User: The target is a c-type cytochrome from Alloalcanivorax marinus, possibly just one domain of it.

Target sequence: MARALPDTLPALTADADTLDRGRDLYNDNCGICHGFSALGGGVVPDLRYLDEQGHQAFPAIVAGLYADKGMPSFAGDLSLEQVKAIHKYLIKRTGDLRRELQSAP

Starting minibinder: SKLKERLIKEANEIFDAHMKMADIIVKSWEERLDKKEKENGLSGELKREIEQFEKAEKKLLRIILRNHRDMMEAIQ

A model of the two together, with the target as the first chain:
Amino acid sequence: MARALPDTLPALTADADTLDRGRDLYNDNCGICHGFSALGGGVVPDLRYLDEQGHQAFPAIVAGLYADKGMPSFAGDLSLEQVKAIHKYLIKRTGDLRRELQSAP
Amino acid sequence: SKLKERLIKEANEIFDAHMKMADIIVKSWEERLDKKEKENGLSGELKREIEQFEKAEKKLLRIILRNHRDMMEAIQ
């Protein structure tokens, strides 16, 4: 069952070092629940499909906006700059998936 | 006070929900990794997957515990 990717993504302005840091931080902090390398884990949302509101609220979500819904706050463990690096990695991963789907027969 | 008791109860309910979610996620990963080992043996790639999972599991538990501690400190 194919899910629709959002029509628009935030602009991705990141060098390779930032994306590498974002990948490592994502896998260390997010991947156990959301799927390592942002491939989905089956229990909670696949973050490659984050919608426009989710992208706009991303720092707030990581800081605990949905703590009472099961997504703990990482505010004590991740700096804003680290959260930004994770976010850029997720934008890249959605772009990777979009290109993969567009090249499929 | 009654307000404080309600806040503590709510904080504990959030902690319990986080722990239940973590248990489901960890058990699902353990099953998947055990199945891979039984089917394909313990390759170098699988060893790295296991290490990645174990590191992430420890951090997830620390995050959940810190969240509960922070909530309890804010109440008191």

Model: All structures and outcomes here are computed predictions, with no experimental check.

User: L3I with Q52R in the binder: good idea or bad idea for binding?

Model: Neither, as predicted binding holds steady. Position 3 makes no lasting contact with the target as either residue, and R52 rests against target F36 just as Q52 does. The starting design stays.

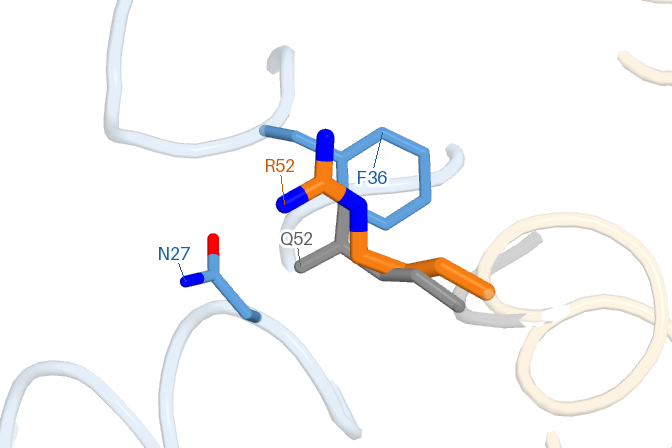
Q52R near target N27 and F36, with the old side chain gray, the new one orange and target residues blue. Each close-up shows one of several predicted models, with close polar atoms joined by dashes; only those that persist from model to model count as bonds in the text.

User: Does H18Q tend to improve or spoil binding?

Model: It is predicted to improve it, and becomes the best design so far. Both side chains, on the first helix, hydrogen-bond to the target's A67 backbone and lie against its G70 and P72. Binder I14 now reaches target A67, and binder I64 meets target P72, so flexible glutamine may let the surroundings settle closer.

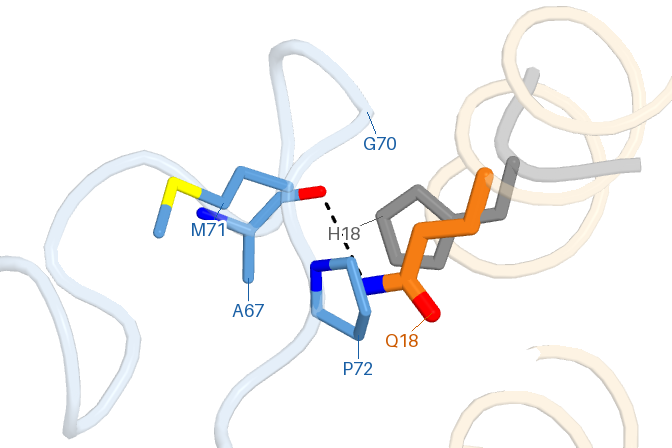
H18Q with target A67, G70, M71 and P72.

User: If we introduce I14P and R66K, should the binder improve?

Model: No, expect no meaningful difference, and neither is kept. P14 still touches target A67 but loses D68. K66 only grazes target G76, giving up arginine's hydrogen bond there and its salt bridge to target D77. These losses cost surprisingly little, perhaps because lysine preserves the positive charge.

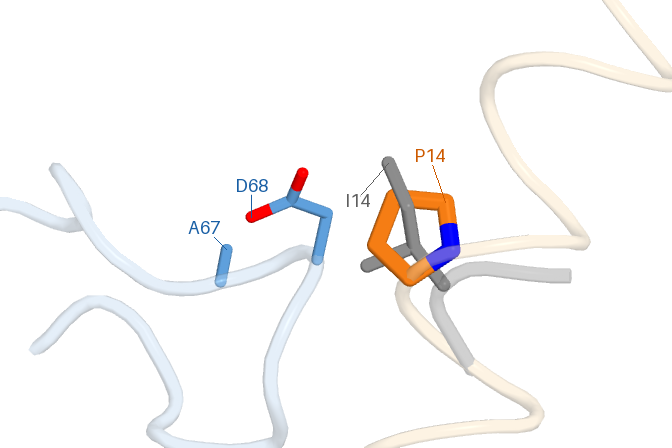
I14P beside target A67 and D68.

User: Where does the K59R variant stand against the best design so far?

Model: Level with it in predicted binding, so K59 stays. On the second helix, either residue hydrogen-bonds to target N29, and arginine's added contact with that residue brings no clear benefit.

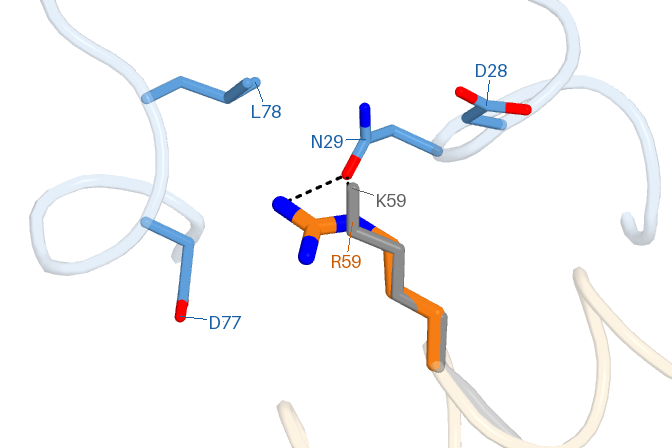
K59R with target D28, N29, D77 and L78.

User: Pick the word for binding with I25S and K55R: stronger or weaker?

Model: Stronger, by prediction, and both are carried forward. S25 keeps isoleucine's contacts with target I32 and C33 but lets go of V43. R55 forms a salt bridge with target D28, which K55 only brushes. Binder W29, Q52 and F53 also gain contacts, so a smaller residue at 25 may allow closer seating, though either change could be responsible.

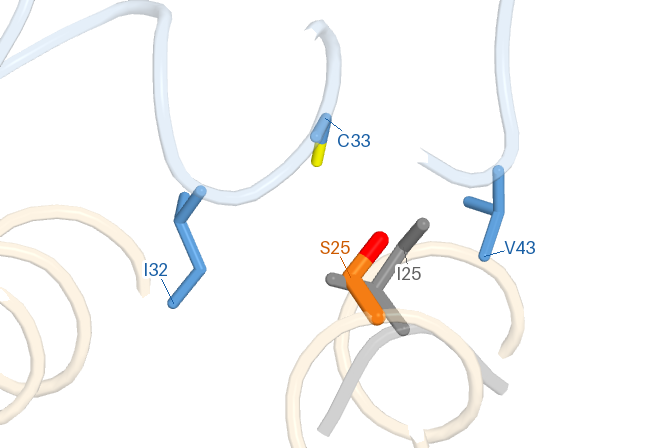
I25S facing target I32, C33 and V43.

User: E57A plus L60F: good idea or bad?

Model: Bad idea, since predicted binding drops, and both are discarded. Position 57 hardly reaches target I32 either way. F60 extends leucine's contact with target I32 to C33 and P72, but binder S25 loses target C33 and binder A56 loses target I32. The ring may crowd its neighbors.

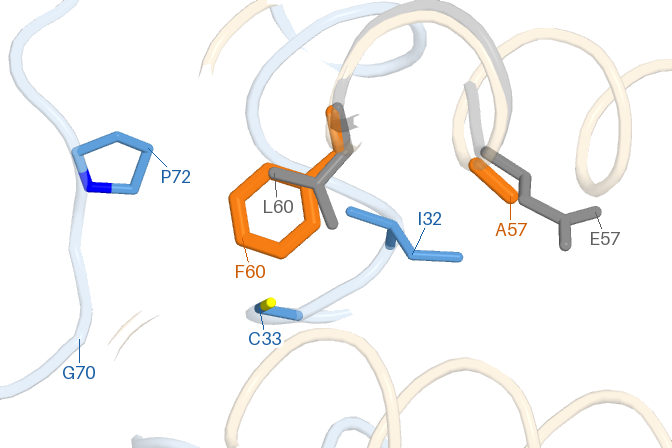
L60F and E57A with target I32, C33, G70 and P72.

User: Do S25M and I63V together improve or spoil binding?

Model: The prediction is that they spoil it, so neither stays. M25 trades target I32 for V43, while V63 keeps isoleucine's contacts with target P72, F74 and D77. Binder I24 loses target V43, and binder R32 loses its hydrogen bond to target G41. Methionine may push the first helix outward, although the shorter valine could also contribute.

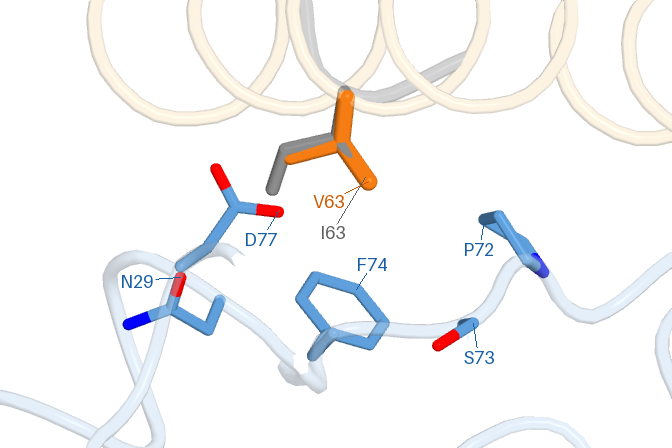
I63V with target N29, P72, S73, F74 and D77.

User: If we pair S25M with R66Q, should we expect improvement?

Model: No, expect a large decline, which rules the pair out. M25 keeps only target C33, and neutral Q66 leaves the interface, losing the salt bridge to target D77. Binder K59 and R62 pair with D77 instead, apparently without compensating. The steeper fall than with S25M and I63V suggests the charge at 66 matters.

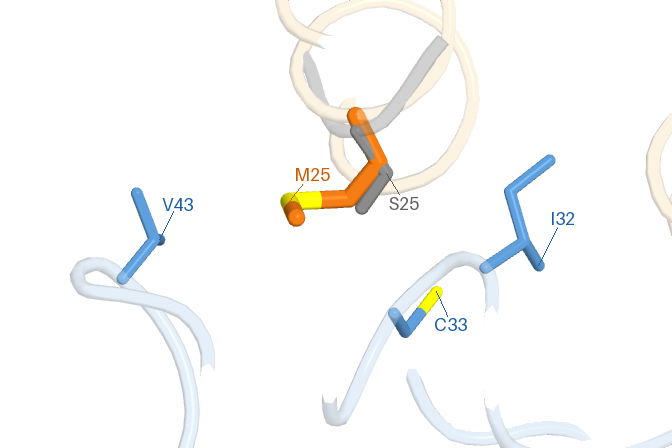
S25M next to target I32, C33 and V43.

User: Where does W29Y with Q52R stand?

Model: Behind the best design so far in predicted binding, and it is set aside. Y29 still meets target F36 but loses tryptophan's contact and backbone hydrogen bond with target I32. R52 keeps target F36 but loses N27, and binder R55's salt bridge disappears. Since Q52R appears harmless alongside L3I, the missing indole NH and ring surface are the likelier cause.

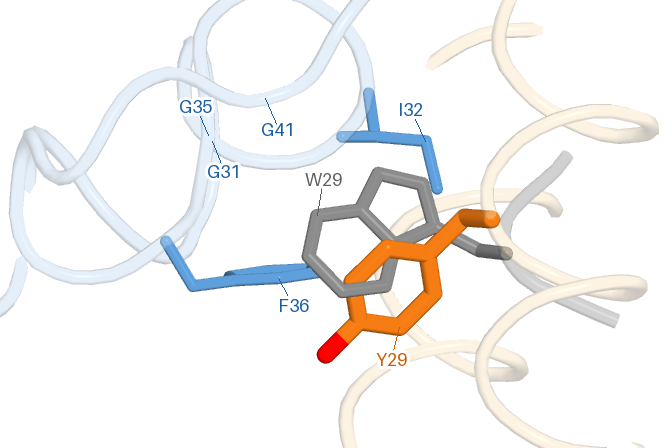
W29Y among target G31, I32, G35, F36 and G41.

User: S25L with R66Q: stronger or weaker?

Model: Much weaker in the prediction, so both are dropped. L25 swaps target I32 for V43, and binder I24 loses its own contact with V43. Q66 again abandons target D77, which binder R62 picks up. Extra bulk at 25 and lost charge at 66 could both hurt.

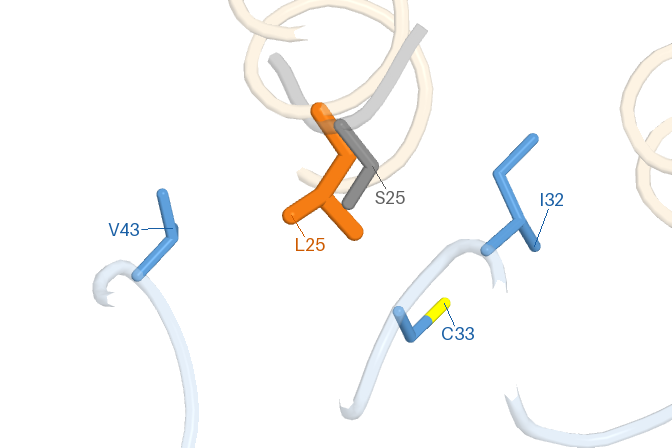
S25L facing target I32, C33 and V43.

User: L60V and I63M: good idea or bad?

Model: Bad idea, with binding predicted to fall, and neither is kept. V60 still touches target I32, and M63 still meets target P72, F74 and D77. Binder A56 loses target I32 and binder K59 gains target D28, but the contacts offer no clear explanation.

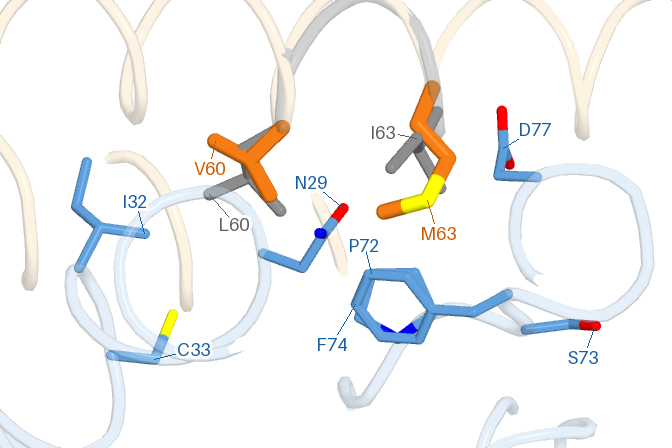
I63M and L60V with target N29, I32, C33, P72, S73, F74 and D77.

User: Does S25G with R66M improve or spoil binding?

Model: It is predicted to spoil it badly, so the best design so far stands. G25 loses target C33 and only skims I32, and glycine also tends to destabilize helices. Uncharged M66 leaves target D77, which binder K59 takes up. This fits a need for positive charge at 66, though glycine may share the blame.

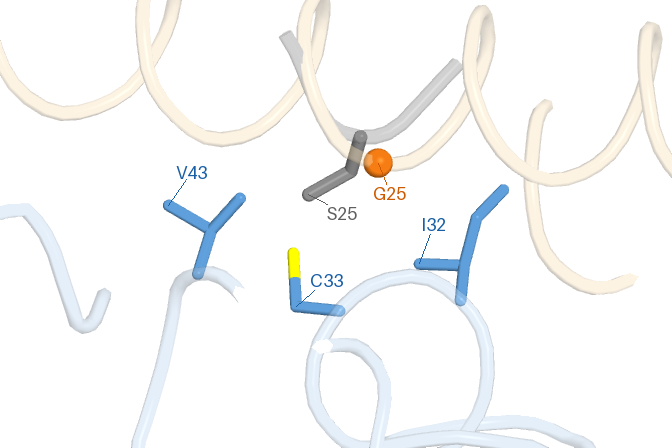
S25G near target I32, C33 and V43.

User: If we introduce Q52R alone, should the binder improve?

Model: No, expect about the same binding, so Q52 stays. Both residues lie against target N27 and F36. Binder R55 loses its salt bridge to target D28 at no evident cost, which suggests that bridge is dispensable.

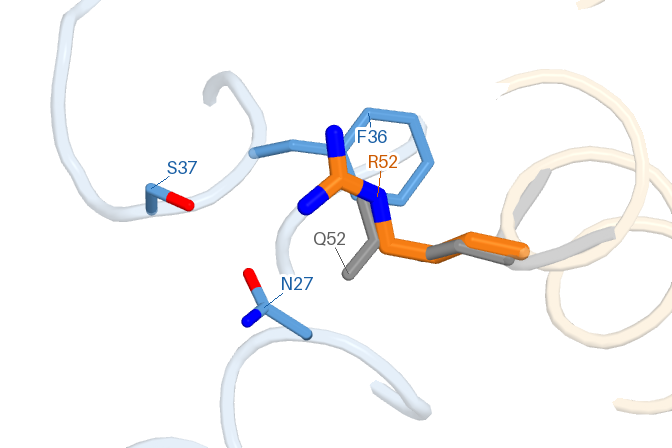
Q52R with target N27, F36 and S37.

User: Where does the variant with M21D and K59D stand?

Model: Far behind in predicted binding, and it is discarded. M21 sits against target V44, whereas D21 makes only glancing contacts there and nearby. D59 loses the hydrogen bond to target N29 and brings a negative charge near target D28. Both a lost hydrophobic contact and charge repulsion are plausible causes.

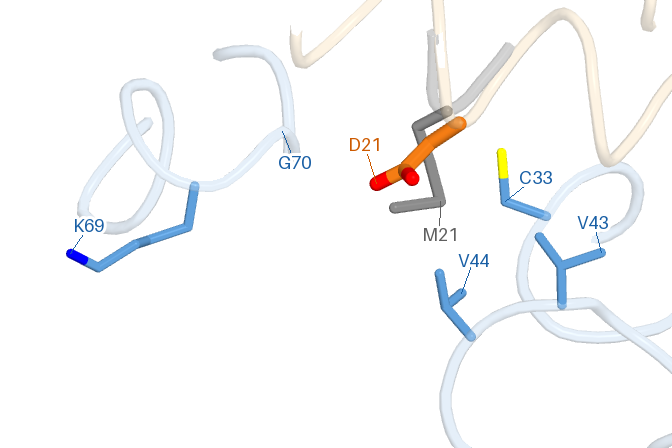
M21D with target C33, V43, V44, K69 and G70.

User: S28K with K59R: stronger or weaker?

Model: Predicted to be stronger, making this the best design so far. S28 scarcely reaches target V43, while the longer K28 hydrogen-bonds to the backbone of target G41 and G42, a loop whose glycines leave the main chain accessible. R59 keeps the bond to target N29, touches D28 and adds a bond to the D77 backbone. K59R alone makes no predicted difference on an earlier design, so K28 probably matters, but the two may cooperate.

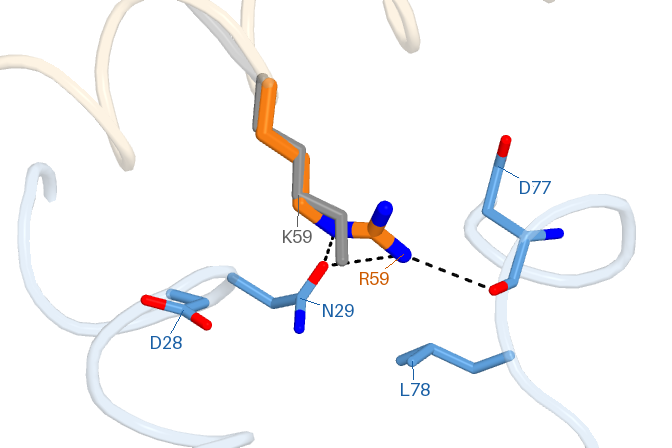
K59R beside target D28, N29, D77 and L78.

User: I14D: good idea or bad?

Model: Neither, as computed binding hardly moves, and I14 stays. D14 keeps the contact with target D68 and adds A67, while a few contacts elsewhere slip. Tolerating an acid beside another acid suggests this position contributes little.

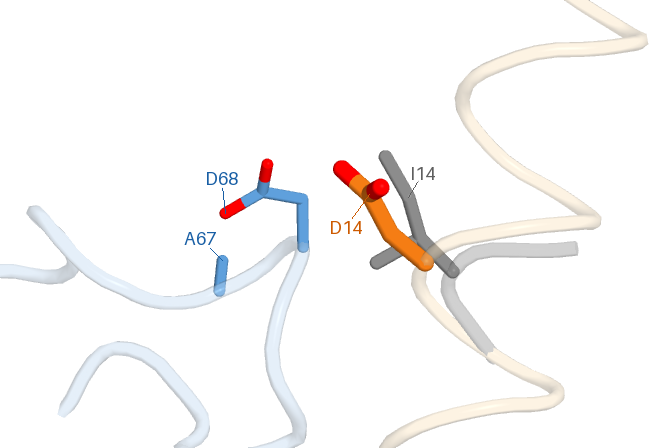
I14D next to target A67 and D68.

User: Do K28W and L60F improve or spoil binding?

Model: They are predicted to spoil it severely, and neither is kept. W28 lies against target G41 and V43 but loses lysine's backbone hydrogen bonds, and binder R32 loses its bond to target G41. F60 presses against target I32, C33 and P72, which L60 now only brushes, and binder S25 again loses C33. Added bulk seems a poor substitute for those bonds.

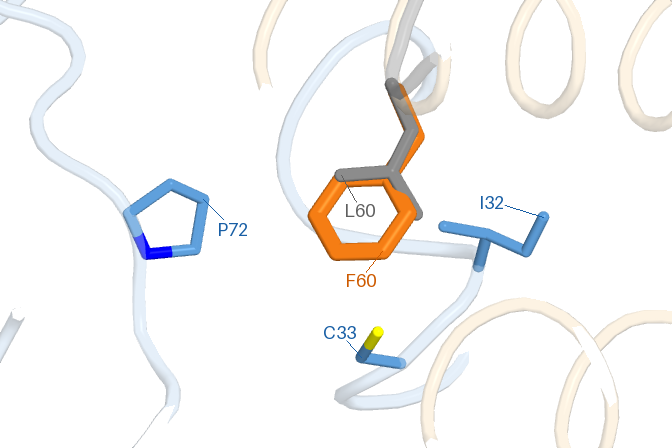
L60F with target I32, C33 and P72.

User: If we introduce Q18E and S25I, should we expect improvement?

Model: No, expect a steep decline, so both are dropped. E18 stays against target G70 and P72 but loses the bond to the A67 backbone, probably because glutamate cannot donate a hydrogen as glutamine and histidine can. I25 adds target V43 to I32 and C33, while binder K28 and R32 lose their bonds to target G42 and G41, respectively. Either change may drive the fall.

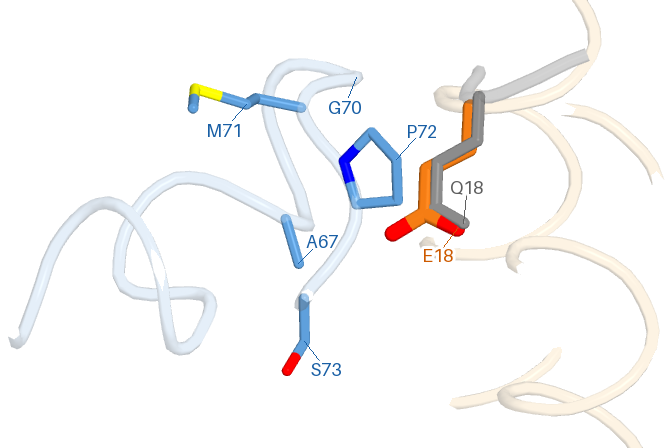
Q18E with target A67, G70, M71, P72 and S73.

User: Which design is best overall, and what does this target want?

Model: The best carries H18Q, I25S, S28K, K55R and K59R. It is predicted to bind far better than the start, with a confidently modelled interface.

Final sequence: SKLKERLIKEANEIFDAQMKMADISVKKWEERLDKKEKENGLSGELKREIEQFERAEKRLLRIILRNHRDMMEAIQ

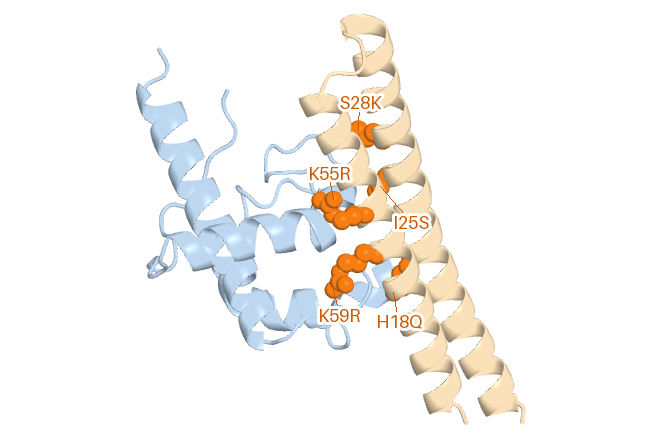
The final complex, with the target pale blue, the binder pale orange and side chains that differ from the start as orange spheres.

The predictions favor hydrogen-bond donors aimed at the target's backbone. On the first helix, binder Q18 bonds to target A67, binder K28 and R32 to the target's G41 and G42 loop, and binder W29 to target I32. Binder M21 supplies hydrophobic contact with target V44, and a small serine at 25 appears to suit target I32 and C33.

On the second helix, they favor positive residues at binder 59 and 66, facing target D28, N29 and D77. Binder F53 and A56 cover target I32, binder I63, I64 and N67 gather around target P72, and leucine remains preferred at binder 60. Binder positions 3, 14 and 52 look tolerant.

The predictions argue against acids at binder 18, 21 or 59, bulk or glycine at 25, aromatic rings at 28 or 60, tyrosine at 29, and neutral residues at 66. These warnings come from paired changes, so each position's share remains uncertain.